The target is an HPr domain-containing protein from Bacillales, possibly a single domain of it: MKEIISTNVLVQNRFTMKKMLEIYQVAKQFEGTTYLYSKHKAVDASNLSKLVSFLLTVKPQTTLKIIVEGNEVQKHLEEIKEMCSNHVSVLRMSEKRLINSAETFQL

The starting binder is a nanobody (VHH): QLQLVESGGGLVQAGGSLRLSCTASGSTTGMGWFRQGPGKEREFVAYIIISIGTIYYADSVKGRFTISRDNAKNTLYLQMNSLKSEDTAVYYCAAEPEDPSDGEYVWGKGTRVTVSS

Predicted starting complex, target first:
């Protein structure tokens, strides 16, 4: 069974390169997909070069959407939120949906 | 305030080599190289996190490019070997200020690398 969860966060501080690499490593280990979305641009967090290039453009006071798809999505989202806690604040409670049809999610 | 001075760009034949240099005017916690090709967005090339010594390379340059640092001169180098036409870009040095909560990344003005066939 495939799940999707998302949350919006407000960037408070610029991401350090160390933090970007930590996000990448966690996303690579996850059995699913982690997307970051802002201003009509999205990136798969498991792609190092695109993740770094994307996060470099994210300034303080930018709203960033974290989207997690796969299994155990709540656990993975909480891990991402916790490791970013010094850089973002959560704007909304997470919204979780089950995907039981041939619905396609495209970023 | 932190400033970066880049050098070493130029015209080179495919398969050739160039070495870029970037000297920082003060302390940084990380330094690296980014590039912007014609009609493309700026992309990551290589970066060193100075405090832990970890070096990362983009997949497209791994095995061909090497970062090195002269601590005494506060200078970062990018040795570029086996150059391809796809490596043609303006190469930017970037540095991470010591206090990330107060600063943005500092960028050099860039140095142009053109790889001809």
């Amino acid at each position: 069974m495939k799940e999707i969860i998302s949350t919006n966060v407000l960037v408070q501080n610029r991401f350090t390169m160390k933090k970007m690499l930590e996000i990448y490593q966690v996303a690579k280990q996850f059995e699913g997909t982690t997307y970051l979305y802002s201003k009509h641009k999205a990136v798969d967090a498991s792609n190092l070069s695109k993740l770094v290039s994307f996060l470099l453009t994210v300034k303080p006071q930018t709203t960033l959407k974290i989207i997690v798809e796969g299994n155990e999505v709540q656990k993975h989202l909480e891990e991402i939120k916790e490791m970013c806690s010094n850089h973002v604040s959560v704007l909304r409670m997470s919204e979780k949906r089950l995907i039981n049809s041939a619905e396609t999610f495209q970023l | 305030q932190l400033q970066l001075v880049e050098s070493g760009g130029g015209l080179v034949q495919a398969g050739g080599s160039l070495r870029l240099s970037c000297t920082a005017s003060g302390s940084t916690t990380g330094m690296g190289w980014f590039r912007q090709g014609p009609g493309k967005e700026r992309e990551f090339v290589a970066y060193i996190i100075i405090s832990i010594g970890t070096i990362y390379y983009a997949d497209s340059v791994k095995g061909r490019f090497t970062i090195s640092r002269d601590n005494a001169k506060n200078t970062l180098y990018l040795q570029m070997n086996s150059l391809k036409s796809e490596d043609t870009a303006v190469y930017y040095c970037a540095a991470e200020p010591e206090d990330p909560s107060d600063g943005e990344y500092v960028w050099g003005k860039g140095t142009r690398v053109t790889v001809s066939s």

The site on the target comprises loop residues R14, F15 and T16 and helical residues M17, K18, L21, Y24, L48, S49, V52, S53 and L56. Numbering runs sequentially along each chain, without an antibody scheme. All structures and outcomes are computed rather than measured, so a change in binding means a change in how a predicted interface is rated.

At the start, the binder's F34, F44, Y105 and W107 cover the target's V52 and L56, while its Y47, I49 and Y56 lie across the target's M17, K18, L21 and L48. Binder E96 and Y105 hydrogen-bond to the backbone of target M17. Further hydrogen bonds join binder Y56 to target Q25 and the binder's F44 backbone to target S53, and binder E41 forms a salt bridge with target K41. Each round makes substitutions in the working design, the best binder so far, and is compared with it.

Q: Briefly, what does Y47R do to binding?

A: It is predicted to impair it severely. Binder Y47 rests against target M17, and with arginine there the nanobody cannot be placed reliably. A charged group is probably a poor partner for the nonpolar methionine side chain. Y47 stays.

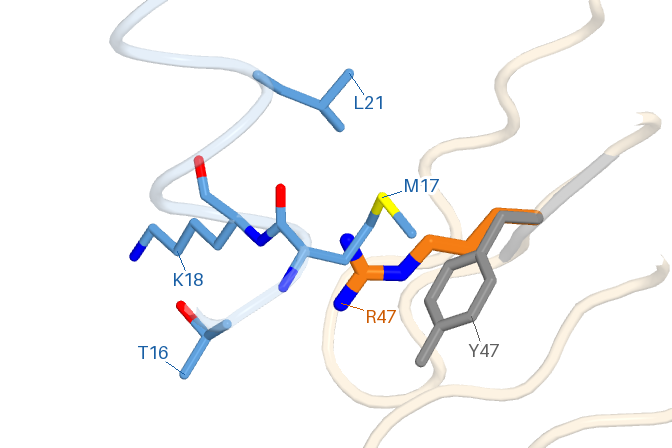
Y47R, overlaid on the earlier pose near target T16, M17, K18 and L21, with the old side chain gray, the new one orange and target residues blue. These views use one predicted model apiece and draw its polar contacts as dashes; the text goes by what most predictions agree on, which may be fewer bonds.

Q: Does T29Y/Y105D favour or disfavour binding?

A: Neither, by the prediction. The binder's new Y29 reaches target K18, and its D105 keeps the hydrogen bond to the target's M17 backbone while trading target L56 for T16. Binder D59 gains a backbone hydrogen bond to target S49, but binder I49 loses target K18 and binder E96 loses its hydrogen bond. Gains and losses may cancel, and the pair is set aside.

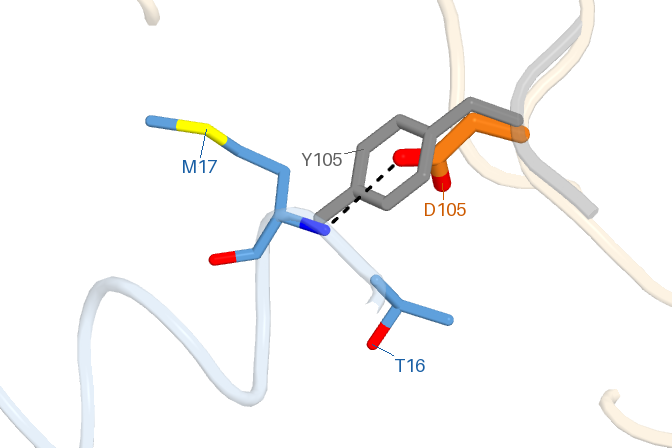
Y105D beside target T16 and M17, with the old binder overlaid on the new pose.

Q: Would you label E96A a gain, a loss or neutral for binding?

A: Neutral, as modelled. Alanine gives up the contact with target T16 and the hydrogen bond to the target's M17 backbone, and binder Y56 loses its bond to target Q25. These links appear dispensable in this design, but with nothing gained, E96 stays.

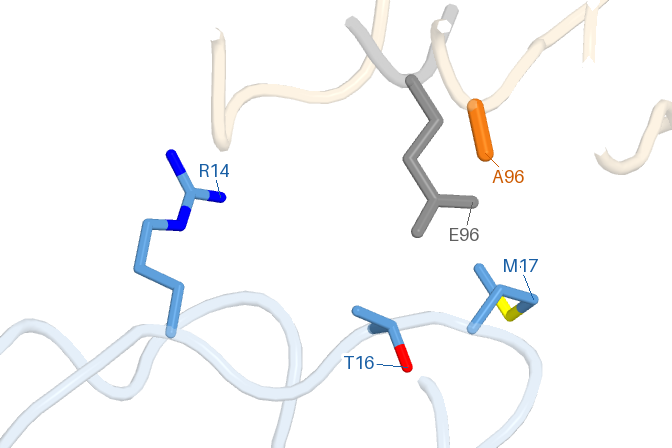
E96A with target R14, T16 and M17.

Q: Following P100I, how does the binder compare with the working design?

A: It is expected to bind comparably. Proline and isoleucine both only graze target T16, so the new hydrophobic side chain probably has little to bury against. P100 is retained.

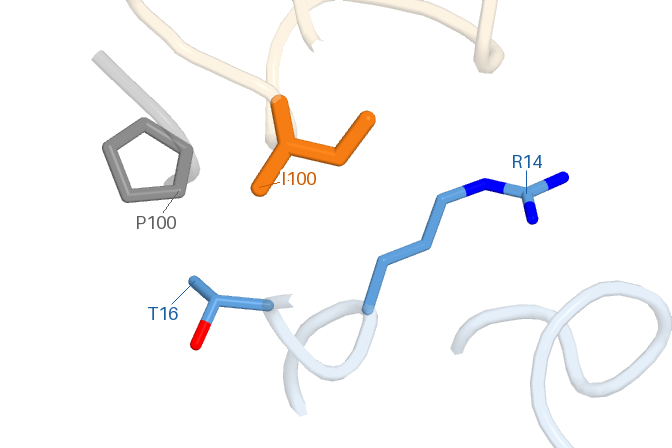
P100I with target R14 and T16.

Q: Is the effect of E96R/P97E/E104Y on affinity positive, negative or null?

A: Strongly negative in the prediction, and the set is dropped. Beforehand, binder E96 bonds to the target's M17 backbone, binder P97 has no lasting contact, and binder E104 brushes target R14. Afterwards, no dependable complex emerges. Reversing a charge or removing a loop-stiffening proline could each be responsible.

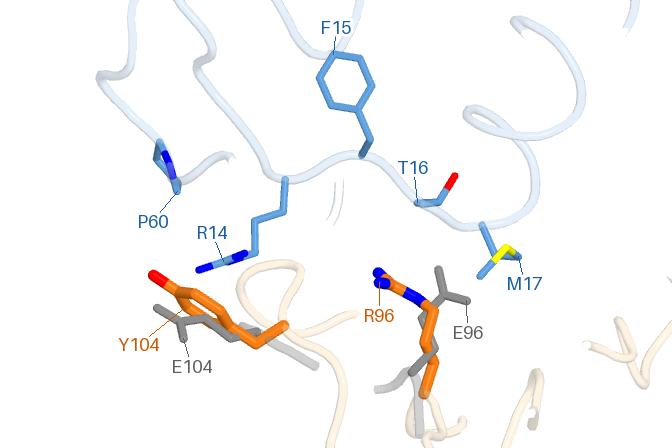
E96R and E104Y with target R14, F15, T16, M17 and P60.

Q: In brief, what does S51E/T54K/S101L do to binding?

A: It has no appreciable predicted effect. Binder position 51 remains unengaged, binder K54 just reaches target Q25, and binder L101 skims target N13 as serine does. These positions seem too peripheral for the changes to matter, and none is kept.

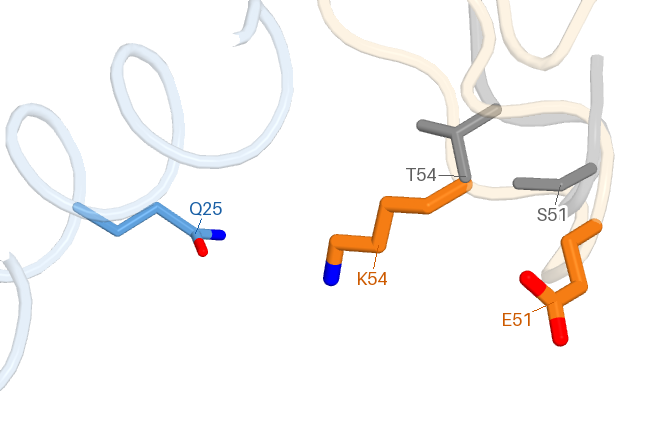
S51E and T54K with target Q25.

Q: Is binding favoured or disfavoured by I49Y/Y105D?

A: Disfavoured, the model predicts, so neither is adopted. Binder I49 normally sits against target K18 and L21, and binder Y105 against target L56, but the variant's placement is uncertain. Since Y105D is tolerated alongside T29Y, crowding by the larger Y49 is plausible, though this round does not isolate it.

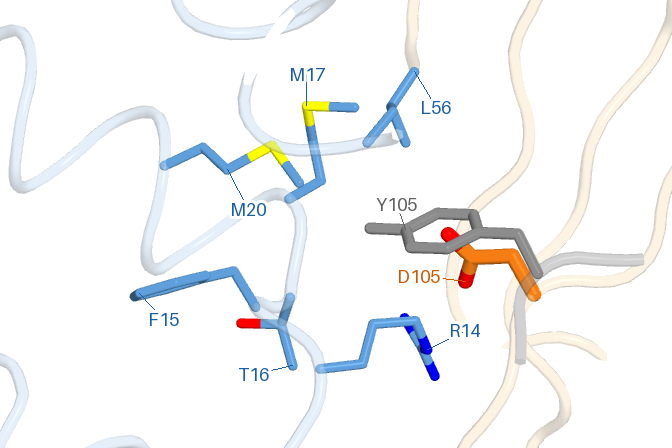
Y105D overlaid on the earlier pose, with target R14 to M17, M20 and L56.

Q: Gain, loss or neutral: which describes Y47R/Y105S?

A: A large predicted loss. Both original tyrosines engage target M17, one by packing and one through a hydrogen bond, and without them no trustworthy arrangement is found. Y47R is very damaging alone, so we learn little about serine. Both tyrosines stay.

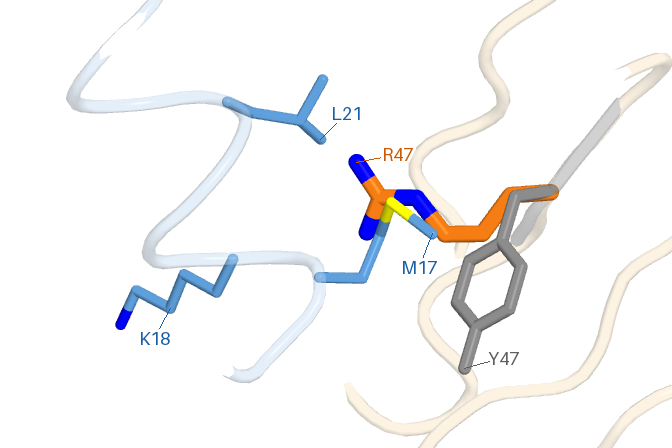
Y47R overlaid on the earlier pose, with target M17, K18 and L21.

Q: After I52S, how does binding compare with that of the working design?

A: It is predicted to be better, and I52S is carried forward. Neither isoleucine nor serine makes consistent contact with the target, so contacts at this position do not explain the gain. A small polar residue might let the binder's loop settle differently.

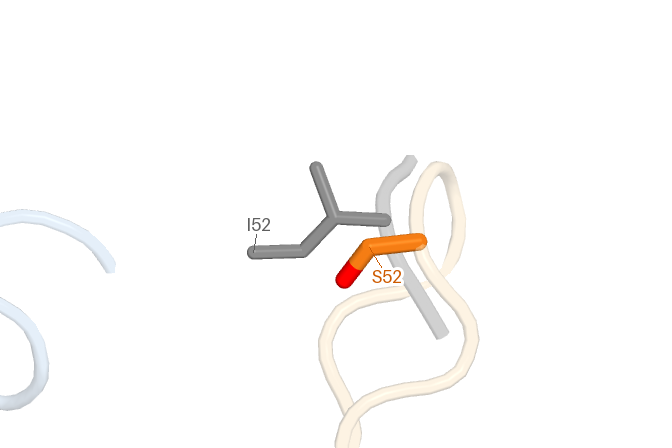
I52S, with the old binder overlaid on the new pose and no target residue near enough to draw.

Q: Does Y56H have a positive, negative or null effect on affinity?

A: Negative, as computed. The binder's tyrosine spans target L21 and L48, whereas histidine holds only L21. A more polar ring may be a poorer match for these leucines. Y56 stays.

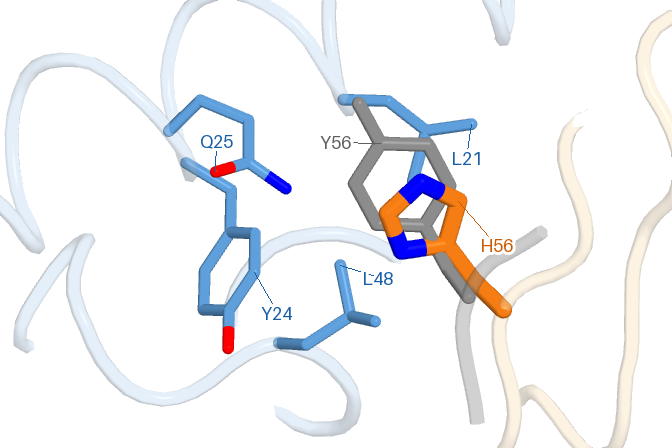
Y56H with target L21, Y24, Q25 and L48.

Q: In short, what happens to binding with Y47W/E96T?

A: Little change is predicted. Binder W47 keeps target M17 and extends to L21, and binder F44 also gains target M17, while binder T96 loses the glutamate's hydrogen bond and packing there. A larger aromatic evidently fits, and its extra contact may offset any cost of threonine. The working design is unchanged.

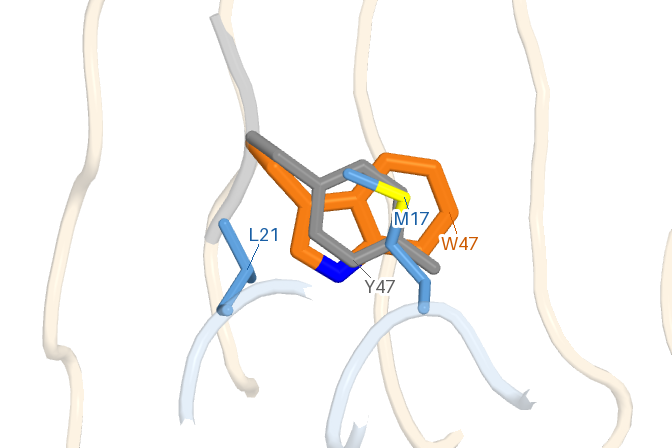
Y47W with target M17 and L21.

Q: Would you say Y47I/Y56F/E96Y favours or disfavours binding?

A: It heavily disfavours predicted binding and is discarded. The original residues cover target M17, L21 and L48, and the variant has no well-defined position on the target. Nonpolar character alone seems insufficient without a matching shape, though no single substitution can be blamed.

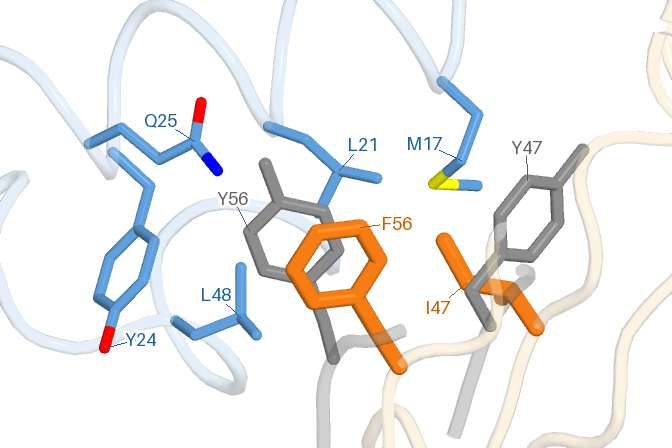
Y56F and Y47I with target M17, L21, Y24, Q25 and L48.

Q: Does E96T/Y105G count as a gain, a loss or neutral?

A: A large loss in modelled binding, with no reliable complex. In the working design, binder E96 and Y105 both press against target M17 and bond to its backbone, and Y105 also reaches target L56 and the F15 backbone. E96T is tolerated alongside Y47W, so suspicion falls on glycine, or on losing both holds at once. Neither is kept.

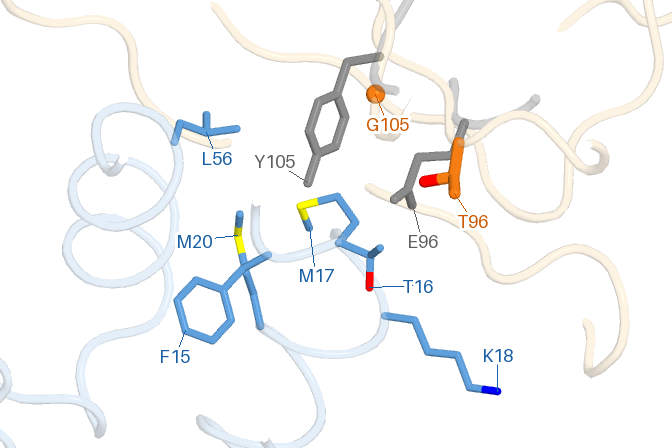
Y105G and E96T with target F15 to K18, M20 and L56.

Q: With E104R in place, how does the binder compare with the working design?

A: Its predicted binding is comparable. Binder E104 forms a salt bridge with target R14, while arginine lies against target T16 instead. Salt bridges exposed to water often contribute little, which may be why the charge can be reversed. E104 stays.

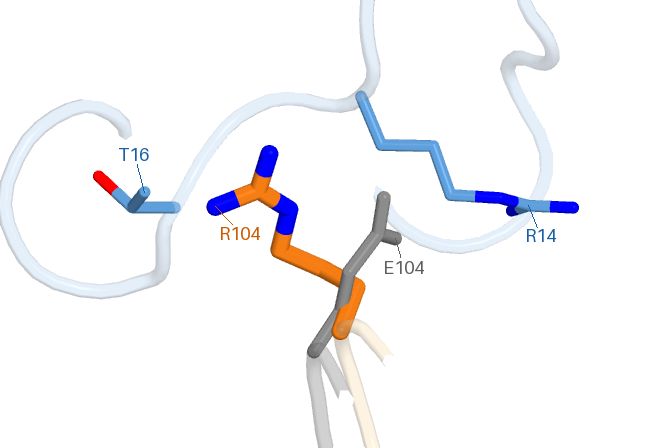
E104R with target R14 and T16.

Q: Positive, negative or null: how does Y47T/I49V/Y105F affect affinity?

A: The computed effect is negative. Binder T47 contacts target M17 and L21, and binder F105 meets target R14, M17, M20 and L56. However, phenylalanine lacks the tyrosine's hydrogen bonds to the target backbone, and binder V49 loses target K18 and scarcely reaches L21. Those losses may outweigh the new contacts, and the set is dropped.

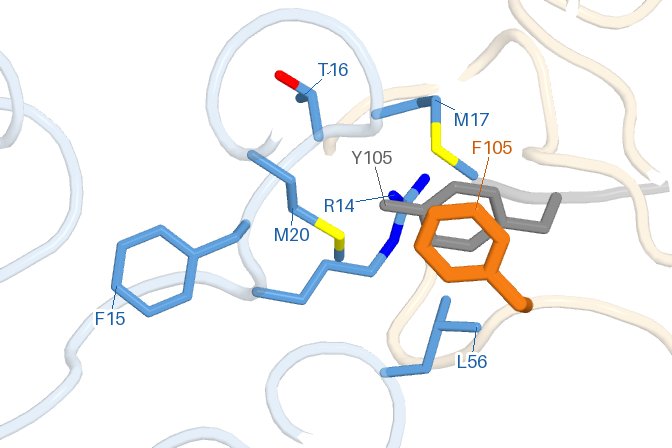
Y105F with target R14 to M17, M20 and L56.

Q: Briefly, how does binding respond to Y47E/E104Y?

A: It is predicted to suffer greatly, and the binder's placement becomes uncertain. The pair replaces the ring against target M17 and the salt-bridge partner of target R14. Since E104R gives up that bridge harmlessly, a charge beside the methionine is the likelier cause. Neither is adopted.

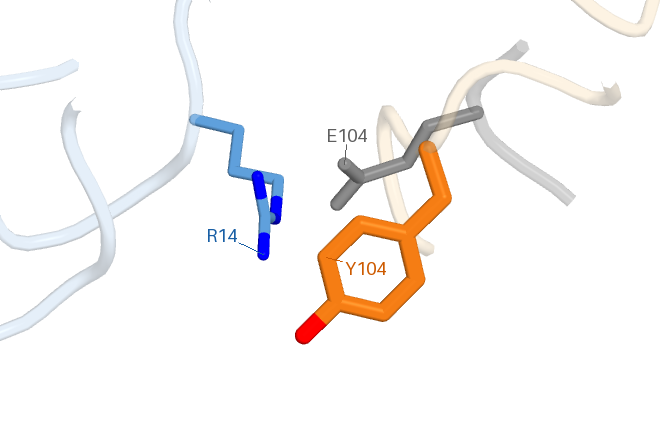
E104Y with target R14.

Q: Does E98P/Y105K work for or against binding?

A: For it, in the prediction, and both join the working design. Binder K105 keeps contact with target M17 and L56 and the hydrogen bond to the F15 backbone, though not the one to M17. Binder F44 gains target M17, while binder position 98 has no stable contact before or after. Lysine's hydrocarbon stem may stand in for the ring, and proline may steady the loop, but their contributions cannot be separated.

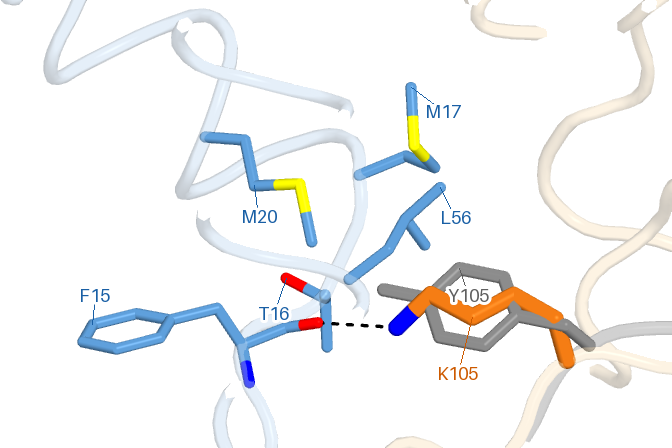
Y105K with target F15, T16, M17, M20 and L56.

Q: How would you label Y56G/D99N/K105L: gain, loss or neutral?

A: A predicted gain, and all three are carried forward. Binder G56 only skims target L21 and L48 and loses the bond to Q25, binder L105 holds just target L56, and binder position 99 stays unengaged. Binder F34, R42 and E96 also lose links to target M17, S53 and T16, respectively. These thinner contacts do not explain the improvement. Leucine may suit a nonpolar patch better than lysine, but that substitution is not tested alone.

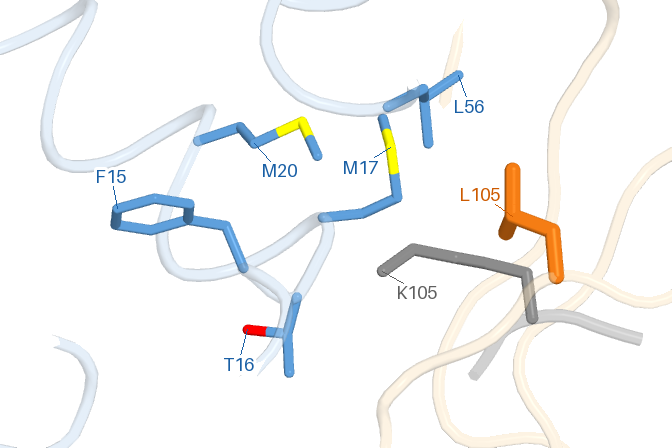
K105L with target F15, T16, M17, M20 and L56.

Q: Is the effect of E96D on affinity positive, negative or null?

A: Negative, as predicted. Aspartate keeps the charge but is one carbon shorter, losing the hydrogen bond to the target's M17 backbone and only brushing that residue. Binder L105 gains contact with target M17 without making up the difference. Since E96A is neutral in the starting design, glutamate's reach may matter mainly once binder position 105 no longer bonds to the target backbone. E96 stays.

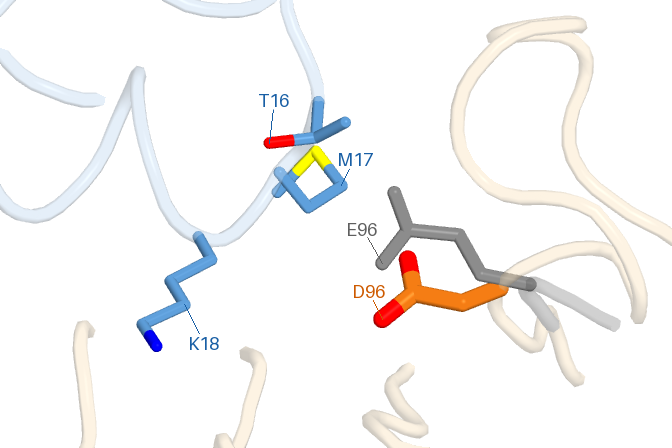
E96D with target T16, M17 and K18.

The best design overall carries I52S/Y56G/E98P/D99N/Y105L and is predicted to bind far better than the start, with a confidently modelled interface: QLQLVESGGGLVQAGGSLRLSCTASGSTTGMGWFRQGPGKEREFVAYIIISSGTIGYADSVKGRFTISRDNAKNTLYLQMNSLKSEDTAVYYCAAEPPNPSDGELVWGKGTRVTVSS

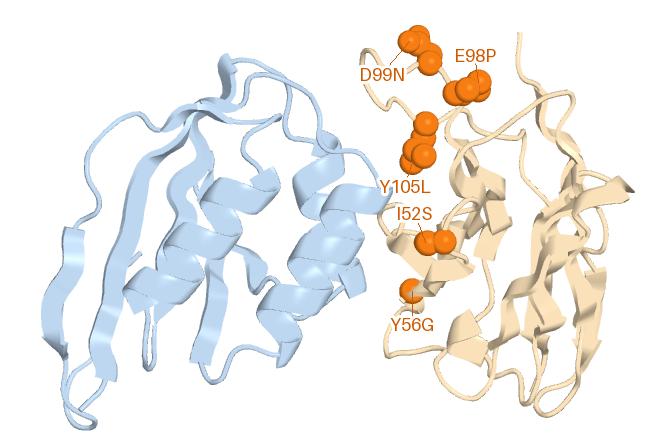
The whole final complex, with the target pale blue, the binder pale orange and side chains that differ from the start as orange spheres.

What does this target want from a binder? The predictions favour a fitted nonpolar surface around its M17, L21, V52 and L56. Binder F34 covers target V52 and L56, and binder F44 covers target M17, L48, S49 and V52, although neither phenylalanine is varied here. Binder position 47 does best with an aromatic against target M17. Binder I49 spans target M17, K18 and L21, and combinations that enlarge or shrink it fare worse.

At binder position 105, the favoured designs have a side chain that reaches target L56, and it need not be aromatic. With leucine there, glutamate is preferred to aspartate at binder position 96, apparently because it reaches the target's M17 backbone. Serine is favoured over isoleucine at binder position 52 despite making no lasting contact, and binder position 56 can do without its ring, at least in combination.

The predictions argue against a charge at binder position 47 and histidine at 56. Less certainly, because the evidence comes from combined substitutions, they also argue against bulky residues at 96 and against stripping down 96 and 105 together.